Client: The target is the PCBER-like isoflavone reductase homolog from Coffea: KAKIRRAVEAEGIPYTYLVSNGFAGYLNYFLNPFGDSSSASPPRDKIVILDDGNPKVVFSKQEDIAAYTIKAADDPRTLNKIVYLRPPANTLSYNEIVSLWERKIGQTLEKIYLPEKEVLEKIQEASMPLKFILSLGYTVLVKGEMANFEIEASLGMEATDVYPDVKCTALDEYLNQFVSE

The starting binder is this nanobody: QVQLVESGGGVVQPGRSLRLSCAASGSIDDVDAMGWYRQAPGKQRELVASINIRTGGTNYADSVKGRFTISRDNSKNTMYLQMNSLKPEDTAVYYCYALGVLRFPFGPQVIMIYWGQGTQVTVSS

Here is the predicted structure of the unmutated complex.
Amino acid sequence: KAKIRRAVEAEGIPYTYLVSNGFAGYLNYFLNPFGDSSSASPPRDKIVILDDGNPKVVFSKQEDIAAYTIKAADDPRTLNKIVYLRPPANTLSYNEIVSLWERKIGQTLEKIYLPEKEVLEKIQEASMPLKFILSLGYTVLVKGEMANFEIEASLGMEATDVYPDVKCTALDEYLNQFVSE
Amino acid sequence: QVQLVESGGGVVQPGRSLRLSCAASGSIDDVDAMGWYRQAPGKQRELVASINIRTGGTNYADSVKGRFTISRDNSKNTMYLQMNSLKPEDTAVYYCYALGVLRFPFGPQVIMIYWGQGTQVTVSS
């Protein structure tokens, strides 16, 4: 396994990779997977929480991802490196995201917890596209697997450490746009 | 993965023209955009021109607008930079690049940038 990775990495093709988790614009799909998802705004009365809501997830605003990409492309330090964008202010559990939203709107949402077993049953019963949306939610929000993406550590660097002067919009700030809706 | 080979650089007098070529091979279906950066001695790389592979849309740095034209030959997977009215300030190593985006629905995005080795352009009398 390690020898195969070394052989691939040693091919000598110059690269720069930037890896980001999720777009903040997809947050509504995770907060309201069973509702009418045509609205960009988070729900104001009730929300479904998949399993216990404790796994951490990362969301980044698309414009911020673009800004870090430009910086990384201009930077010789990123040659043959993987640049991760996992800002601490945007690394939150589902429960923390819900609590943040509740504080912003001054309201407590009714929380409907859907245990892992019931999530898997709903996935099995659903047809496309709902089946795909629920499966993605399961992977991210129940298993936490996307937040724990594994890449060779010797090749990795964190974008927010390397580019501290680039504006990184906190999820707190991103949610402000929806408070008056 | 995408390999990029530049050609067409050289030494020319001010006011003359050069045409750079960039041949792409490998996983070229993964490429969304291509373009050129340049790096003059002691300076950072700067974007010169880019082209969207699907739409043909182009973008240029202000310093080269009206003088440089980026184009693409779909049949050869080759991108060109036509450089007219060259100035001493255009002297640099020109690097071809290719950019692809791998998007997982509702999840991670990987921006993949591949670089060529560079070709020297020198504008002097």
């Amino acid at each position: 396994k390690a020898k195969i990775r070394r052989a691939v990495e040693a091919e000598g093709i110059p690269y720069t990779y930037l890896v980001s988790n999720g777009f903040a614009g997809y947050l509504n799909y995770f907060l309201n997977p069973f509702g009418d998802s045509s609205s960009a705004s988070p729900p104001r009365d009730k929300i479904v929480i998949l399993d216990d809501g404790n796994p951490k997830v990362v969301f980044s605003k698309q414009e911020d991802i673009a800004a870090y990409t430009i910086k990384a492309a201009d930077d010789p330090r990123t040659l043959n490196k993987i640049v991760y964008l996992r800002p601490p202010a945007n690394t939150l559990s589902y429960n923390e995201i819900v609590s943040l939203w509740e504080r912003k709107i001054g309201q407590t949402l009714e929380k409907i917890y859907l245990p892992e077993k019931e999530v898997l049953e709903k996935i099995q019963e659903a047809s496309m596209p709902l089946k795909f949306i629920l499966s993605l939610g399961y992977t991210v929000l129940v298993k936490g697997e996307m937040a724990n993406f594994e890449i060779e550590a010797s090749l990795g660097m964190e974008a927010t450490d390397v580019y501290p002067d680039v504006k990184c919009t906190a999820l707190d700030e991103y949610l402000n746009q929806f408070v008056s809706e | 993965q995408v390999q990029l080979v530049e050609s067409g650089g050289g030494v020319v007098q001010p006011g003359r023209s050069l045409r750079l070529s960039c041949a792409a091979s490998g996983s070229i279906d993964d490429v969304d955009a291509m373009g050129w950066y340049r790096q003059a001695p002691g300076k950072q790389r700067e974007l010169v021109a880019s082209i969207n592979i699907r739409t043909g849309g182009t973008n240029y740095a202000d310093s080269v607008k009206g003088r440089f034209t980026i184009s693409r030959d779909n049949s050869k997977n080759t991108m060109y930079l036509q450089m007219n009215s060259l100035k001493p300030e255009d002297t640099a190593v020109y690097y071809c690049y290719a950019l692809g985006v791998l998007r997982f629905p509702f999840g991670p995005q990987v921006i993949m940038i591949y670089w060529g080795q560079g070709t020297q352009v020198t504008v002097s009398s």

Consultant: The structures and binding changes I describe are all computed, not measured.

Client: Tell me plainly whether F104→M + G107→Y helps or harms binding.

Consultant: Harms, by prediction. In the binder's CDR3 loop, F104 has no stable contact, while G107 forms a backbone hydrogen bond with target G22. The variant has no reliable placement. Tyrosine may crowd the glycine's spot, but either mutation could be responsible.

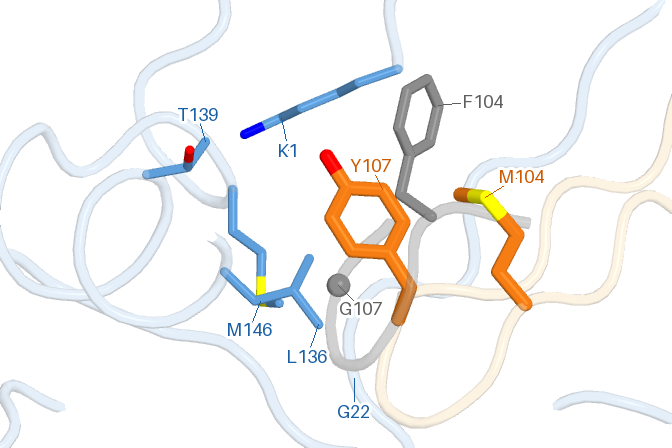
F104→M + G107→Y, with old side chains gray, new ones orange, and target residues including G22, L136 and M146 blue. The close-ups each come from a single predicted structure, whose polar contacts are dashed; a bond that most other predictions lack is treated as absent in the text.

Client: Any binding benefit from Y114→D?

Consultant: None, it's a predicted liability. Y114 in CDR3 rests against target Y15 and Y17 and hydrogen-bonds to Y17. With aspartate, the binding arrangement becomes uncertain, probably because a short, charged group cannot replace that aromatic surface.

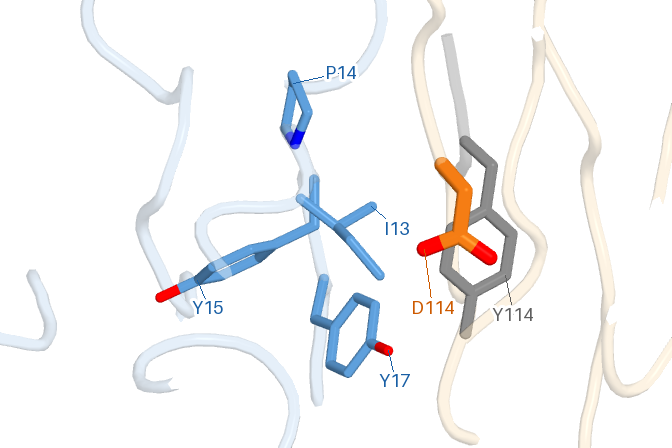
Y114→D with target Y15 and Y17.

Client: Is the interaction likely to be reinforced by V101→T + P108→N?

Consultant: Yes, likely reinforced, and this becomes the baseline. CDR3 position 101 makes no lasting contact either way, while 108 moves from target M146 to N21, plausibly a good polar partner for asparagine. Binder F106 gains a backbone hydrogen bond with target F23 but leaves I133, and binder G107 loses its bond to target G22. Neither mutation can take sole credit.

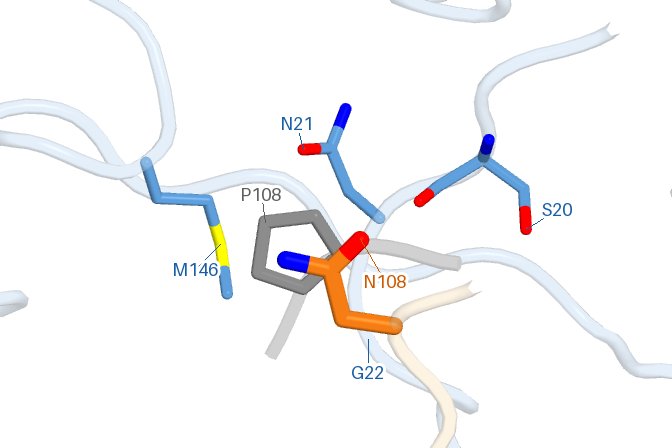
P108→N with target N21, G22 and M146.

Client: Does M112→G help or harm?

Consultant: It harms predicted binding severely. M112 in CDR3 lies against target Y17, and with glycine no convincing complex emerges. Removing the side chain probably costs both packing and backbone rigidity.

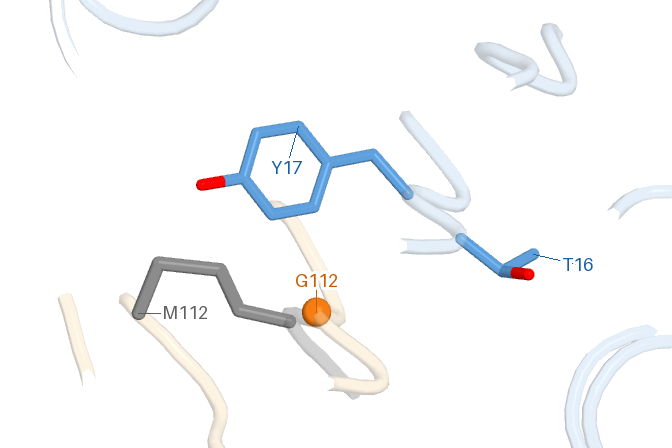
M112→G with target T16 and Y17.

Client: Any benefit from F106→M + I113→F?

Consultant: None, predicted binding weakens. Binder F106 nestles among target Y26, Y29, F30 and L136; methionine loses Y29 and adds F59 and M146. At binder 113, phenylalanine keeps target T16 and A73 and adds T69. Both backbone hydrogen bonds survive. The new shapes may fit less well despite the extra contacts, though their effects can't be separated.

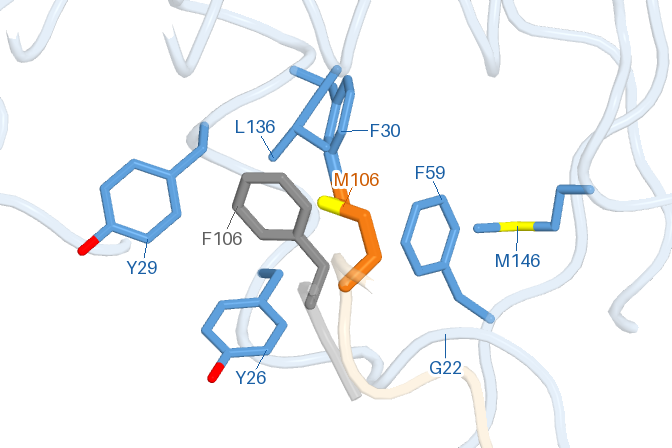
F106→M with target Y26, Y29, F30 and L136.

Client: Is R103→I + M112→I likely to reinforce the interaction?

Consultant: No, likely to undermine it badly. R103 in CDR3 has no regular partner, whereas M112 touches target Y17. That makes 112 the likelier culprit, but the variant's placement is too uncertain to show new contacts.

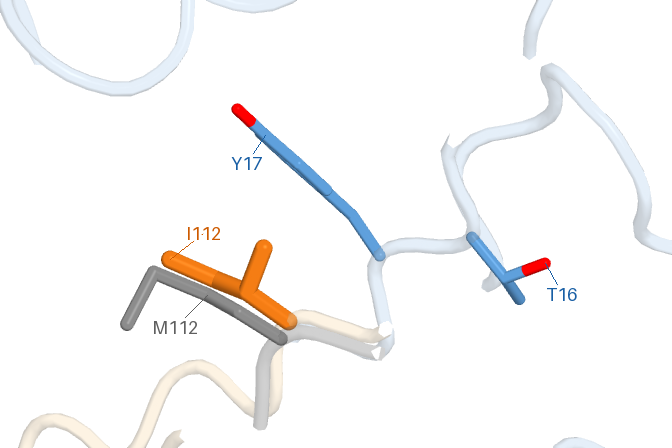
M112→I with target T16 and Y17.

Client: Tell me whether F106→I + N108→H helps or harms.

Consultant: Neither, really, in the prediction. Isoleucine keeps the backbone bond and most of the hydrophobic neighbours, trading target Y29 for G22 and M146. Histidine swaps contact with target N21 for a hydrogen bond to the S20 backbone. Both may be tolerated, or their effects may cancel. The baseline stays.

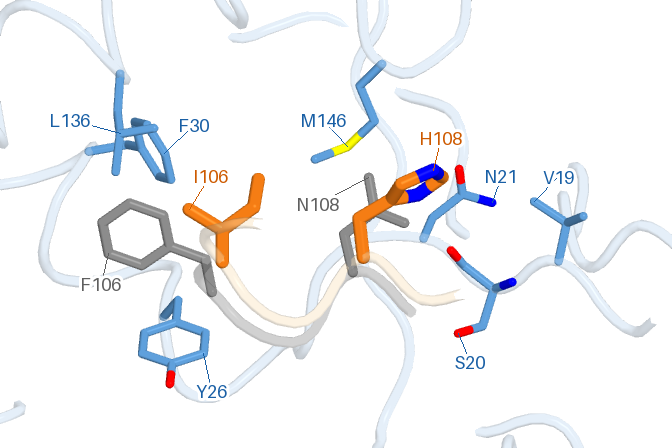
F106→I + N108→H with target S20, N21, Y26 and F30.

Client: Any binding benefit from M112→L?

Consultant: None, it's a major predicted liability. Even this conservative swap leaves the binder without a dependable position. Hydrophobicity alone seems insufficient: methionine's flexible, unbranched chain and sulfur may particularly suit the ring of target Y17.

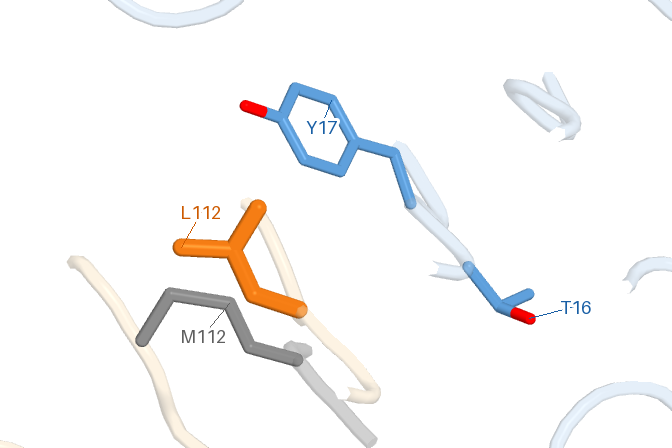
M112→L with target T16 and Y17.

Client: Is the interaction likely to be reinforced by N108→Q?

Consultant: No, likely left as is. The longer amide still touches target N21 and adds a hydrogen bond to it, perhaps merely replacing one with water. The baseline keeps asparagine.

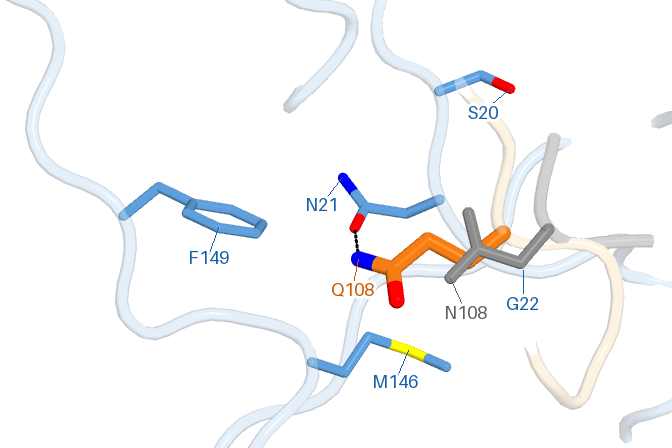
N108→Q with target S20, N21 and G22.

Client: Plainly, does I113→P help or harm?

Consultant: It does great harm to predicted binding. Binder I113 contacts target T16 and A73 and pairs its backbone with T16, on a strand. Proline lacks the amide hydrogen and restricts the backbone, which could explain why no trustworthy complex appears.

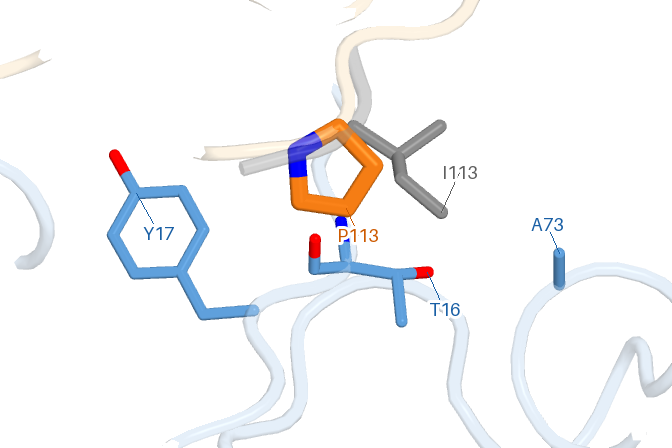
I113→P laid onto the baseline's pose, with target T16, Y17 and A73.

Client: Any benefit from N52→R + N108→F?

Consultant: No benefit, no harm predicted, so the baseline holds. Position 52 in CDR2 has no consistent contact before or after. Phenylalanine keeps target N21 and also reaches G22, F59, V140 and M146. Elsewhere, gains such as binder R45 meeting target P76 may be offset as binder F106 and V110 lose target L136 and V19, respectively.

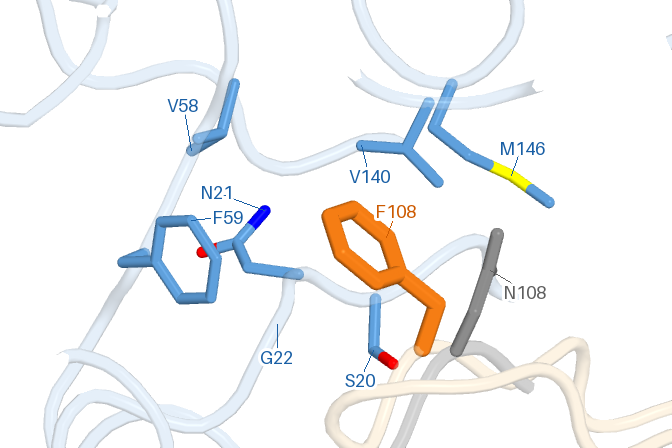
N108→F with target N21, F59, V140 and M146.

Client: Is V110→L + Y114→A likely to strengthen the interaction?

Consultant: No, likely to weaken it greatly, with no clear bound arrangement. V110 in CDR3 sits against target I4, Y17 and V19, where leucine may fit awkwardly. Alanine removes the ring that meets target Y15 and Y17. That echoes Y114→D, though both mutations may contribute.

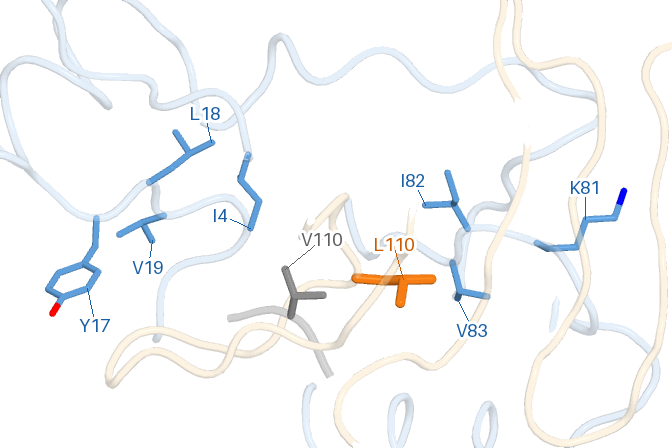
V110→L with target I4, Y17 and V19.

Client: Tell me plainly whether N108→R helps or harms.

Consultant: Helps, by prediction, and it becomes the baseline. Arginine touches target N21 just as asparagine does, so the contacts don't explain the gain. Attraction to nearby target E145 is only a possibility.

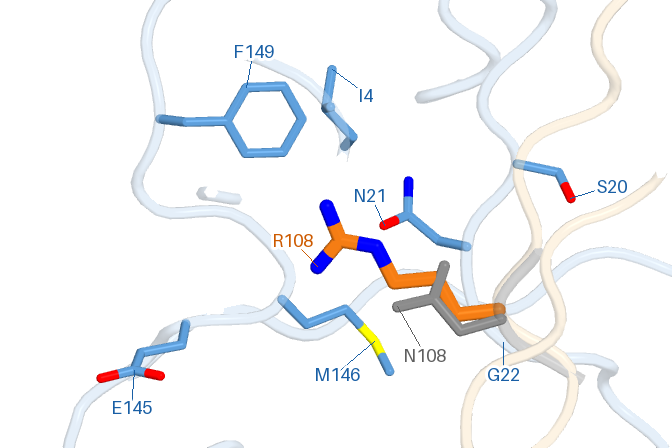
N108→R with target N21, E145 and M146.

Client: Any binding benefit from L99→K + M112→I?

Consultant: None, it's a severe predicted liability, and the binder cannot be placed reliably. L99 in CDR3 has no persistent contact. Disturbing binder M112 against target Y17 is the probable cause, given the other replacements there.

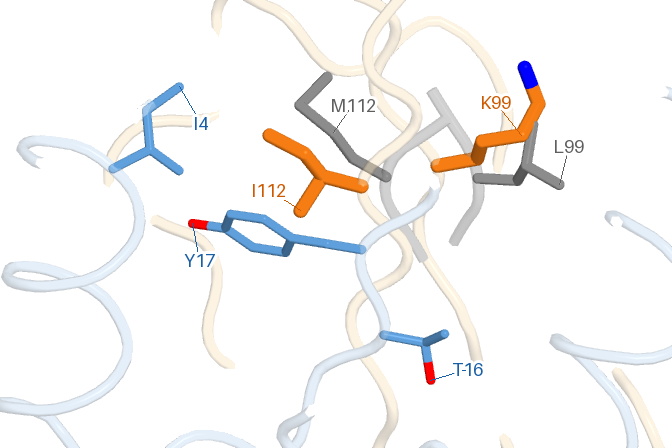
L99→K + M112→I with target I4, T16 and Y17.

Client: Is the interaction likely to be reinforced by L99→K + V110→E?

Consultant: Yes, likely reinforced, and both enter the baseline. Glutamate keeps target V19, leaves I4, and lies against Y17 with a hydrogen bond, a natural pairing of carboxylate and hydroxyl. Binder 99 still has no stable partner. Other contacts shift: binder R45 gains packing against target D74, for example, while binder I111 loses target T69. The new bond is a plausible cause, but glutamate isn't tested alone.

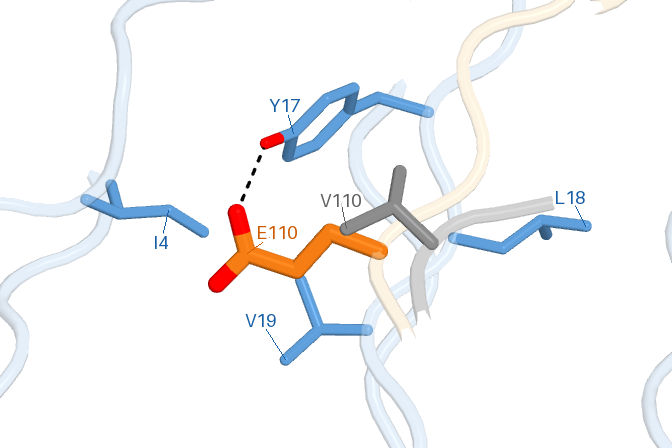
V110→E with target I4, Y17 and V19.

Client: Does R103→I + R108→F help or harm?

Consultant: Harms, in the prediction. Binder 103 remains without a firm contact. R108 lies along target S20 and N21, whereas phenylalanine meets N21, G22, F59, V140 and M146. Binder F106 loses those last three, suggesting the rings compete for one patch. Removing positive charge may also matter.

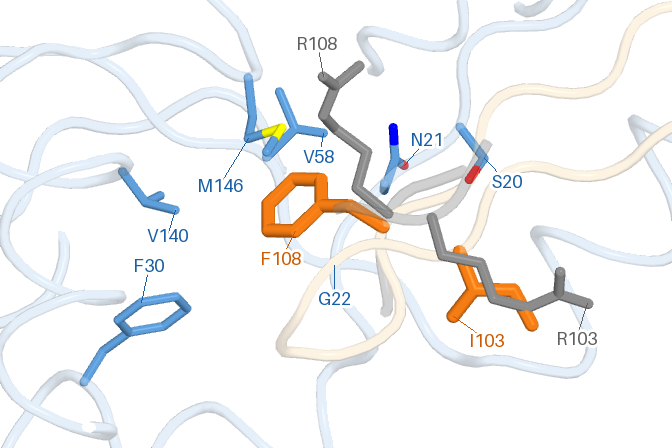
R103→I + R108→F with target N21, V140 and M146.

Client: Any benefit from P105→M + I111→Y?

Consultant: None, predicted binding falls sharply. In CDR3, position 105 still touches target L136, and 111 keeps its packing and backbone bond with target L18, so local contacts don't explain it. However, binder R45 loses its hold on target D74 as binder L102, F104 and G107 gain contacts. The larger side chains may shift how the nanobody sits.

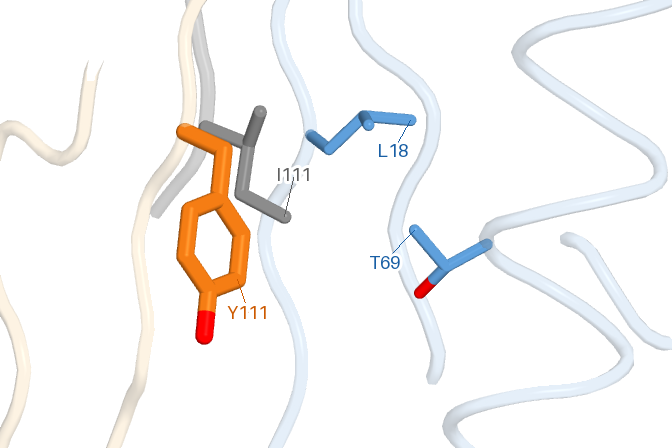
I111→Y with target L18 and T69.

Client: Which design is best overall?

Consultant: The one carrying L99→K + V101→T + P108→R + V110→E, with a confidently modelled interface and far better predicted binding than the start: QVQLVESGGGVVQPGRSLRLSCAASGSIDDVDAMGWYRQAPGKQRELVASINIRTGGTNYADSVKGRFTISRDNSKNTMYLQMNSLKPEDTAVYYCYAKGTLRFPFGRQEIMIYWGQGTQVTVSS

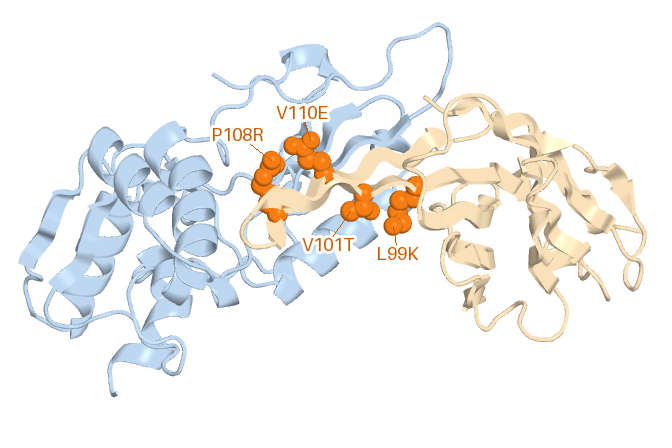
The final complex, with the target pale blue, the binder pale orange and side chains that differ from the start as orange spheres.

Client: What does this target want from a binder?

Consultant: The predictions favor a CDR3 that runs alongside a target strand. Binder Q109, I111, I113 and framework W115 pair their backbones with target S20, L18, T16 and P14, while framework Y37, Q39 and R45 cover target D74 and P76.

For binder side chains, they favor methionine at 112 and tyrosine at 114, plus a hydrophobic residue at 106 against target Y26 and F30, with phenylalanine the best supported. Arginine does best at 108, beside target N21. Glutamate at 110, bonding to target Y17, is favored in combination with binder K99.

They argue against replacing M112, even conservatively, removing the ring at 114, or putting proline at 113. More tentatively, since the evidence comes from paired mutations, they discourage tyrosine at 107 or 111 and a ring at 108 that competes with F106.